The binder covered a patch of short helices and connecting loops on a DUF2247 family protein from Achromobacter insolitus, a surface that mixed nonpolar and charged side chains with exposed backbone. All structures described here were computed, and whether an edit raised or lowered binding was likewise a prediction that no experiment checked.

Target sequence, possibly one domain of the protein: MDIKLDSDFCLDEAPWMQWRDIKYGVEHGFLSPHGAVKYAVKNLTLDSSVEHYELAGLAGNEVNEVMRHINNLAAEFPKDAEETEKVWIFLIFLWLYRNKDSYEDPLAVVEELYADLGYPESVSSFVRYMPAADASFEGDERLFKNWSKILDLLRTELQIKQE

Starting sequence of the 80-residue minibinder: DEFLEKMVFLIKIALEEFAEIREDKSNSEEVREEAKTLINELSMLEKELEKSGIDSKKAKKIRFLIRRIKRQLNEILDEN

A model of the two together, with the target as the first chain:
Amino acid sequence: MDIKLDSDFCLDEAPWMQWRDIKYGVEHGFLSPHGAVKYAVKNLTLDSSVEHYELAGLAGNEVNEVMRHINNLAAEFPKDAEETEKVWIFLIFLWLYRNKDSYEDPLAVVEELYADLGYPESVSSFVRYMPAADASFEGDERLFKNWSKILDLLRTELQIKQE
Amino acid sequence: DEFLEKMVFLIKIALEEFAEIREDKSNSEEVREEAKTLINELSMLEKELEKSGIDSKKAKKIRFLIRRIKRQLNEILDEN
Repeated sequence: MDIKLDSDFCLDEAPWMQWRDIKYGVEHGFLSPHGAVKYAVKNLTLDSSVEHYELAGLAGNEVNEVMRHINNLAAEFPKDAEETEKVWIFLIFLWLYRNKDSYEDPLAVVEELYADLGYPESVSSFVRYMPAADASFEGDERLFKNWSKILDLLRTELQIKQE
Repeated sequence: DEFLEKMVFLIKIALEEFAEIREDKSNSEEVREEAKTLINELSMLEKELEKSGIDSKKAKKIRFLIRRIKRQLNEILDEN
């Protein structure tokens, strides 16, 4: 399943993203190159590097130049790969949660994304086919509760590490 | 640096408007008028920066950015 998130959604929900997060999102198709330019503009300051200024001035269709600048900027600001993966897991499942009413079976979409994203452990508590301690008695309502709870947990965890 | 920080702030507003122009309906007369207005605003900022006489690395980056944006806006007007 190909997932491209709206750039404004990503920047509004995760304003604390770092360059490695932007690089990862564009490389995996979650964020457009135009979205990376928007991020550069939102985070531009007087003291920003020449590389940052050049990126902020690009058109989103200048993909090769956008990627070159993103690669250079991400290299200057290293971040754990695991933390970057969490950012995108958070954004993808937050988006799906808010849009779940657009799907006949949003839990089936969760199963599909879980597989596509490499079975991230943080998601497993709201994957319908995963065993639970009391699997025989709960319905979908527990899965939706777990989904919301995990999103809150991820949001808090990701914001703390940025500050 | 208060003057240069104000310039960056105003340019960021212009860049956000530019992003909306590109994502809005292409070829609309409203988009073309907004592009012309934005070019004029950026030209005024460029003139203010020149009048300041500031020739630091920071001022050069700002000037480069203004000129880059103006080029892209003019290309939008030429495509229509």

The binder met the target through its first and third helices. On helix 1, L4, E5 and V8 gathered around the target's L46, K12 and L15 lay against the stretch from V41 to L44, and R22 and E23 reached A59 and H34. On helix 3, the binder's K58 paired with the target's D47, and the side chains from K61 to Q72 followed the target's surface past Y53 and G57. Each round was compared with the parent sequence, meaning the top-ranked design up to that point.

Round 1 combined V8N, E23T and R68S, and ranked far lower than the parent sequence. On helix 1, V8 had rested against the target's T45 and L46; asparagine kept L46 and hydrogen-bonded to Y53, but left T45. T23 lost the hydrogen bond to the target's H34, and S68 on helix 3, short and uncharged, gave up the salt bridge to the target's E62. Any of these losses could have contributed, and their shares could not be separated.

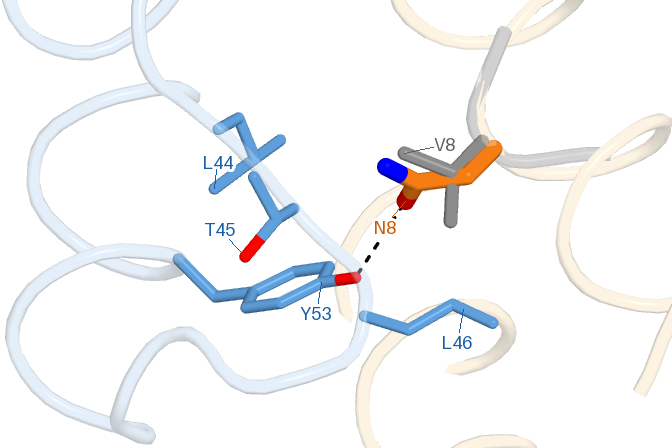
V8N is shown with the old side chain in gray, the new one in orange, and target residues L44, T45, L46 and Y53 in blue. Only one of the repeated predictions is pictured each time, with dashes for its possible hydrogen bonds; the description keeps to bonds found in a majority of the models.

Round 2 made the edit F64A, which left the ranking about the same. The phenylalanine on helix 3 had leaned on the target's E54, whereas alanine made no lasting contact. An aromatic ring against an exposed acidic side chain probably added little.

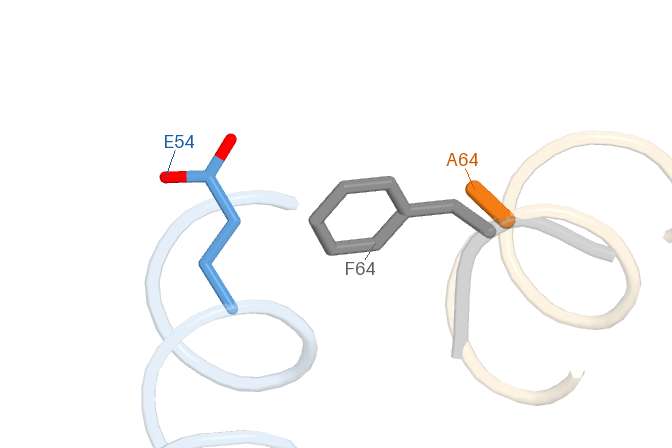
F64A is shown beside the target's E54.

With L65G, round 3 also ranked about level with the parent sequence. The helix 3 leucine had covered the target's Y53 and A56, and glycine only grazed Y53. Other contacts shifted: the binder's I11 reached Y53 and R22 bonded to the backbone of G57, while K12 and K61 lost hydrogen bonds to the target's L44 and S48, respectively. This rearrangement may have offset the missing side chain.

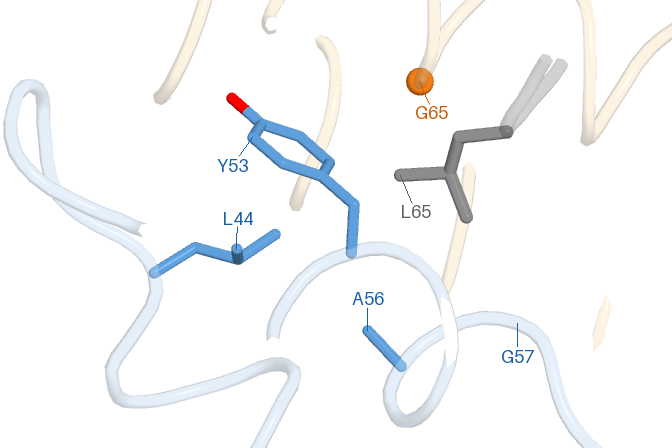
L65G is shown with target residues L44, Y53, A56 and G57.

Round 4 brought together K58N, R63K and R68K on helix 3, with no real change in rank. N58 stayed against the target's L46 and replaced the salt bridge to D47 with a hydrogen bond. Position 63 had no persistent target contact in either form. K68 lay against the target's G57 and L58 without pairing with E62, and the binder's E23 let go of H34. Neither salt bridge appeared essential in this combination.

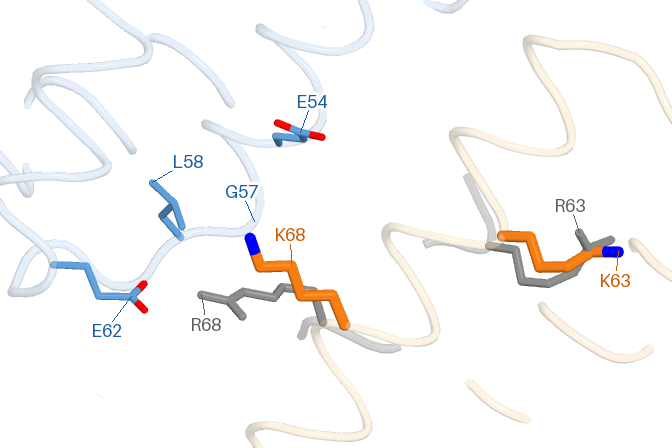
R68K and R63K are shown with target residues E54, G57, L58 and E62.

K12S, in round 5, ranked lower. The lysine on helix 1 had stretched along the target's K42 and L44 and hydrogen-bonded to the backbone of both. Serine merely brushed V41 and L44, and the binder's F64 also slipped off E54. Lysine probably suited this site because its long chain supplied contact surface while delivering an amino group to the backbone carbonyls.

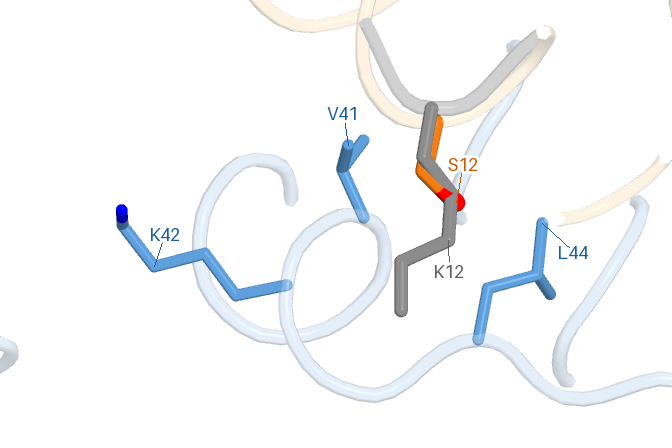
K12S is shown with target residues V41, K42 and L44.

Round 6 tested K12N, and the design ranked far lower. Asparagine kept a hydrogen bond to the backbone of the target's L44, but lost the bond to K42 and the close fit against both residues. Together with serine, this suggested that a short polar group could not replace lysine's reach and charge. The contacts did not explain why asparagine fared worse than serine.

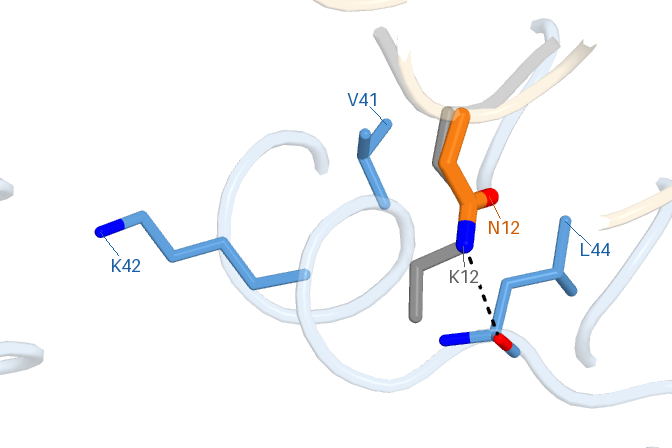
K12N is shown with target residues V41, K42 and L44.

In round 7, D1N ranked about the same as the parent sequence. The aspartate at the binder's N-terminus had touched the target's L46, and asparagine made only glancing contact. A chain end is often mobile, and a charge offers little to a leucine, which may be why the edit hardly mattered.

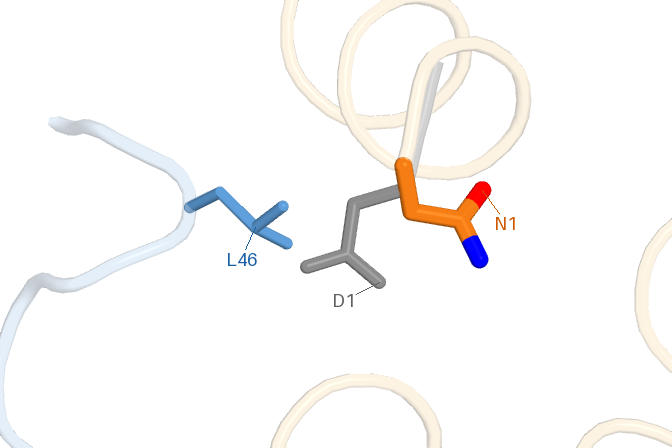
D1N is shown beside the target's L46.

Round 8 joined V8I, R68Y and Q72L, and ranked far lower. The complex could not be modelled reliably, so the new contacts were unknown. The edits enlarged the side chain beside the target's T45 and L46, removed the charge that had paired with its E62, and removed the helix 3 amide that had bonded to the backbone of G57. This round alone could not assign the drop to any one of them.

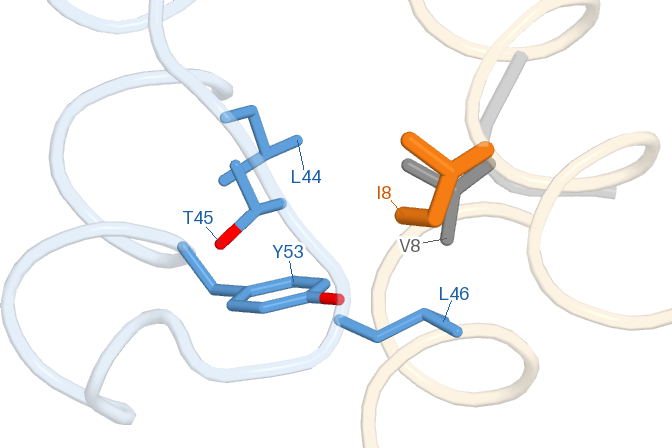
V8I is shown with target residues L44, T45, L46 and Y53.

The edit in round 9, K58W, ranked lower. Tryptophan lay against the target's L46 and D47, but the salt bridge to D47 was gone and no hydrogen bond replaced it. Since asparagine had been tolerated here in round 4, the likely problem was a bulky ring that left the carboxylate without a polar partner, more than the loss of charge itself.

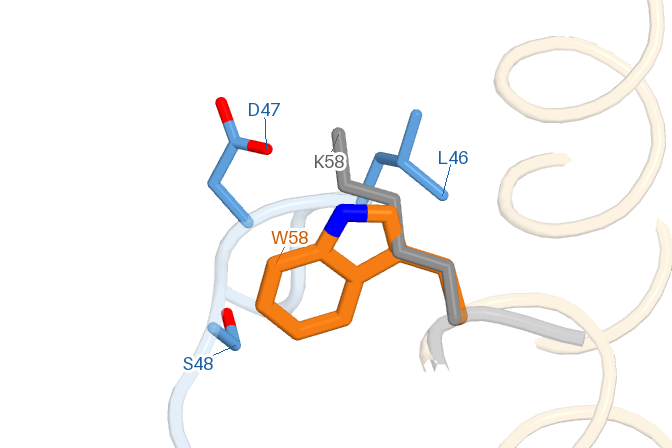
K58W is shown with target residues L46, D47 and S48.

Round 10 placed K58I, F64Y and L65W on helix 3, and the result ranked far lower, with no dependable binding arrangement to inspect. Isoleucine could not have hydrogen-bonded to the target's D47 as a polar side chain would, and the larger rings may have crowded the surface around Y53, E54 and A56. Both explanations remained conjecture.

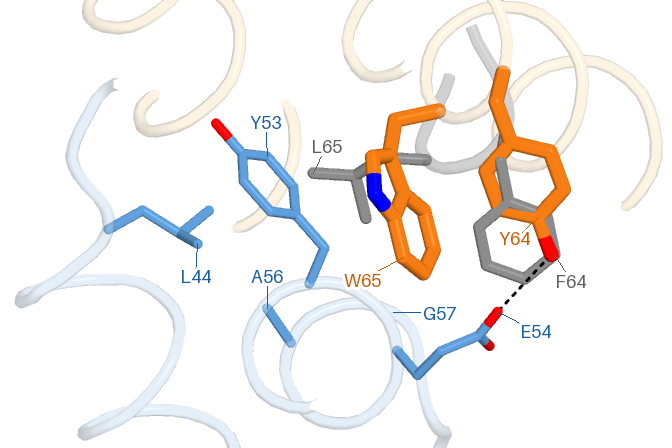
L65W and F64Y are shown with target residues L44, Y53, E54, A56 and G57.

E23Y left the rank essentially unchanged in round 11. Glutamate had hydrogen-bonded to the target's H34. Tyrosine spread over H34, V37, A59 and G60 and bonded to the backbone of the target's L58 instead. The broader contact brought no predicted gain in binding, perhaps because it lay at the exposed rim of the interface.

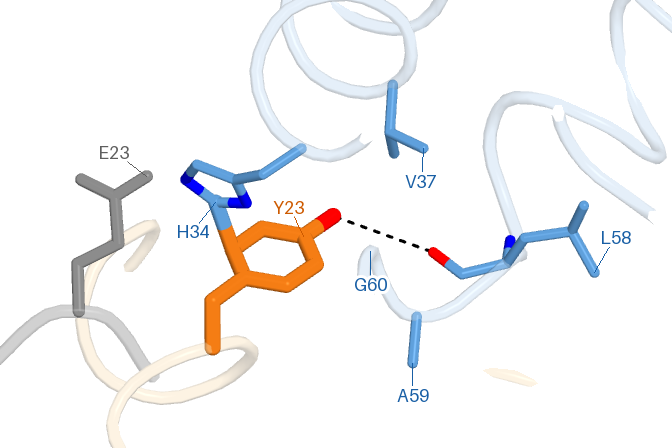
E23Y is shown with target residues H34, V37, L58, A59 and G60, with the old binder laid onto the new pose.

Round 12 introduced R22N, which ranked about even with the parent sequence. Arginine on helix 1 had rested on the target's A59, and the shorter asparagine only skimmed H34 and A59. That contact evidently contributed little.

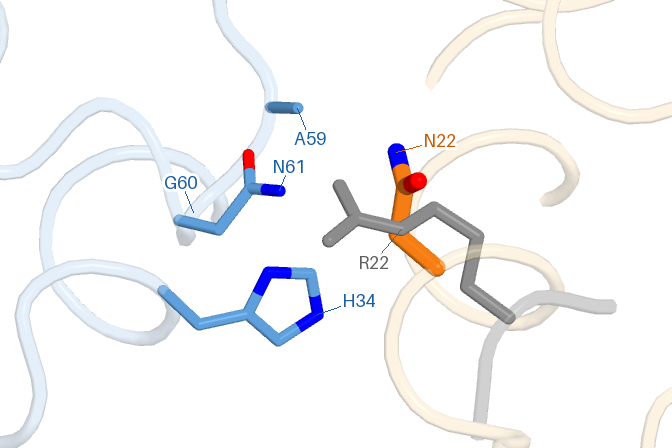
R22N is shown with target residues H34, A59, G60 and N61.

Round 13 made the edit A19D, and the design ranked higher. Alanine on helix 1 had scarcely reached the target's H34 and K38, whereas aspartate settled against H34 and hydrogen-bonded to it. A carboxylate is a good acceptor for a histidine ring, and the nearby positive charge of K38 may also have favored it. A19D was carried forward into the parent sequence.

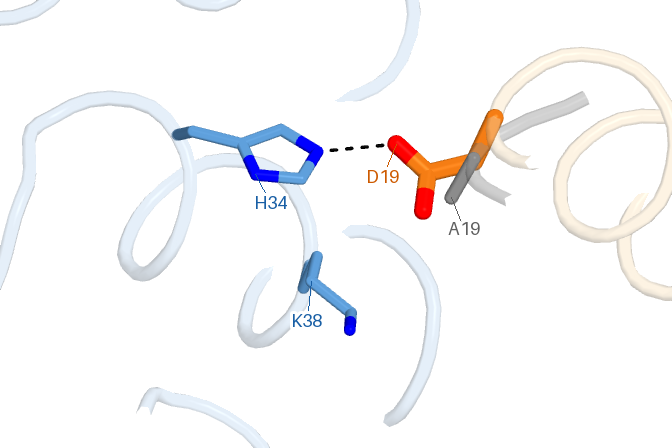
A19D is shown with target residues H34 and K38.

Round 14 added L15I, E23P and K58N, and ranked higher than the parent sequence containing D19. I15 kept leucine's contact with the target's V41, P23 no longer engaged H34, and N58 again stayed on L46 while hydrogen-bonding to D47. Elsewhere, the binder's K12 gained contact with V41, L65 with A56 and I69 with G57. D19 lost its hydrogen bond to H34, and R22 and R68 lost bonds that they had made in the parent sequence to the backbone of the target's L58 and G57.

Proline tends to bend or end a helix, so it may have helped reseat the binder, trading polar contacts for a closer fit. No edit could be credited alone, and all three were carried forward.

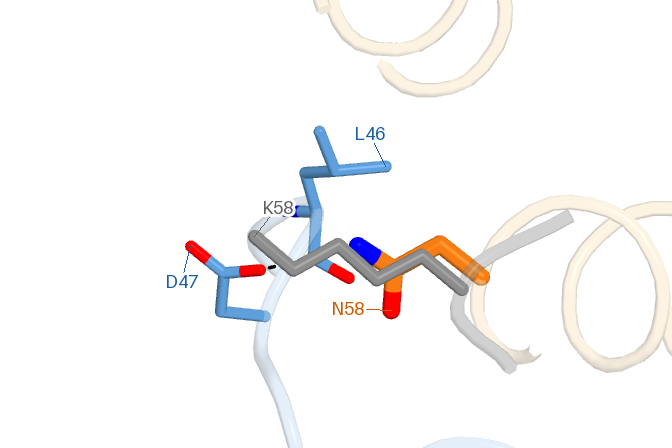
K58N is shown with target residues L46 and D47.

In round 15, I62V ranked about the same as this new parent sequence. The helix 3 isoleucine had pressed against the target's Y53, while valine made only faint contact with L46 and Y53, and the binder's V8 lost touch with T45. A slightly smaller nonpolar side chain was apparently sufficient, but the edit was not kept.

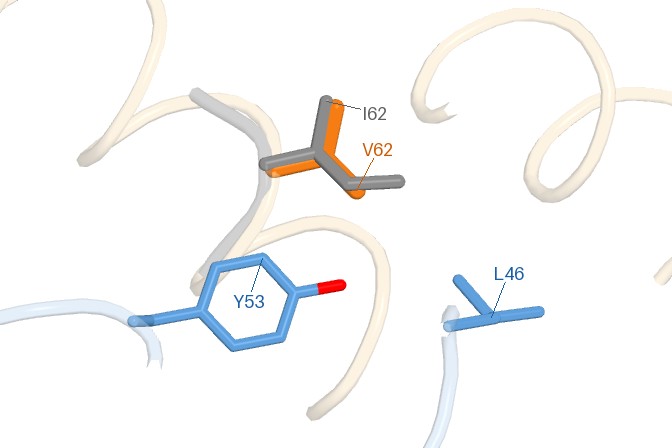
I62V is shown with target residues L46 and Y53.

Q72L, in round 16, ranked far lower. Glutamine on helix 3 had hydrogen-bonded to the backbone of the target's G57 and L58 and rested against A59. Leucine, which has no side-chain donor or acceptor, held no contact with the target. Farther along the helix, the binder's N58 lost its bond to D47 and I62 left Y53, suggesting that glutamine had anchored the helix as a whole. The same edit may have contributed to the drop in round 8.

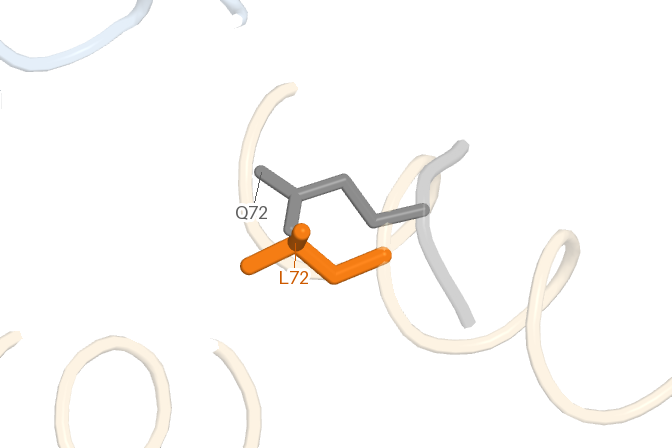
Q72L is shown with the old binder laid onto the new pose and no target residue near enough to be drawn.

The best design overall came from round 14 and carried L15I, A19D, E23P and K58N. It ranked higher than the starting design, and its interface was predicted with confidence.

Final sequence: DEFLEKMVFLIKIAIEEFDEIRPDKSNSEEVREEAKTLINELSMLEKELEKSGIDSKNAKKIRFLIRRIKRQLNEILDEN

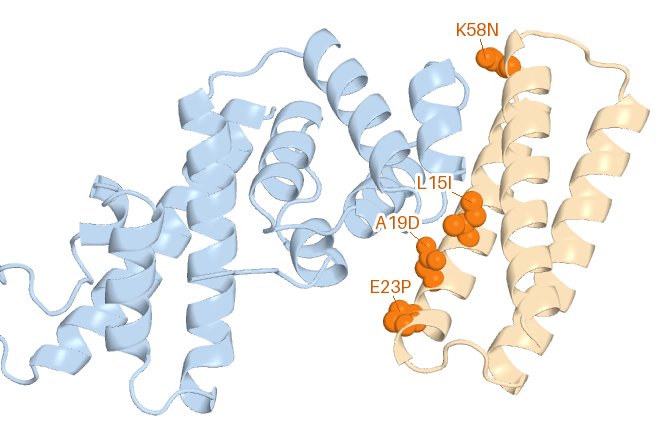
The whole final complex is shown with the target in pale blue, the binder in pale orange, and the side chains that differ from the start as orange spheres.

For this target, the predictions favored side chains able to reach and hydrogen-bond to exposed backbone. The clearest cases were the binder's K12, against the target's K42 and L44, and Q72, against the target's G57 and L58. They also favored a polar partner for the target's D47 at binder position 58, either lysine or asparagine. Aspartate at position 19 helped near the target's H34, although its hydrogen bond did not persist in the best design.

Between these sites, the modelled interface used moderately sized nonpolar side chains: the binder's L4 and V8 on the target's L46, I15 on V41, and I62 and L65 on Y53. Binder positions 62, 64 and 65 each tolerated a smaller residue, and positions 1, 22 and 23 were permissive. The predictions argued against short polar residues at position 12, leucine at 72 and tryptophan at 58. Replacing V8 or enlarging positions 64 and 65 also accompanied large drops, but only alongside other edits, so those cautions were less certain.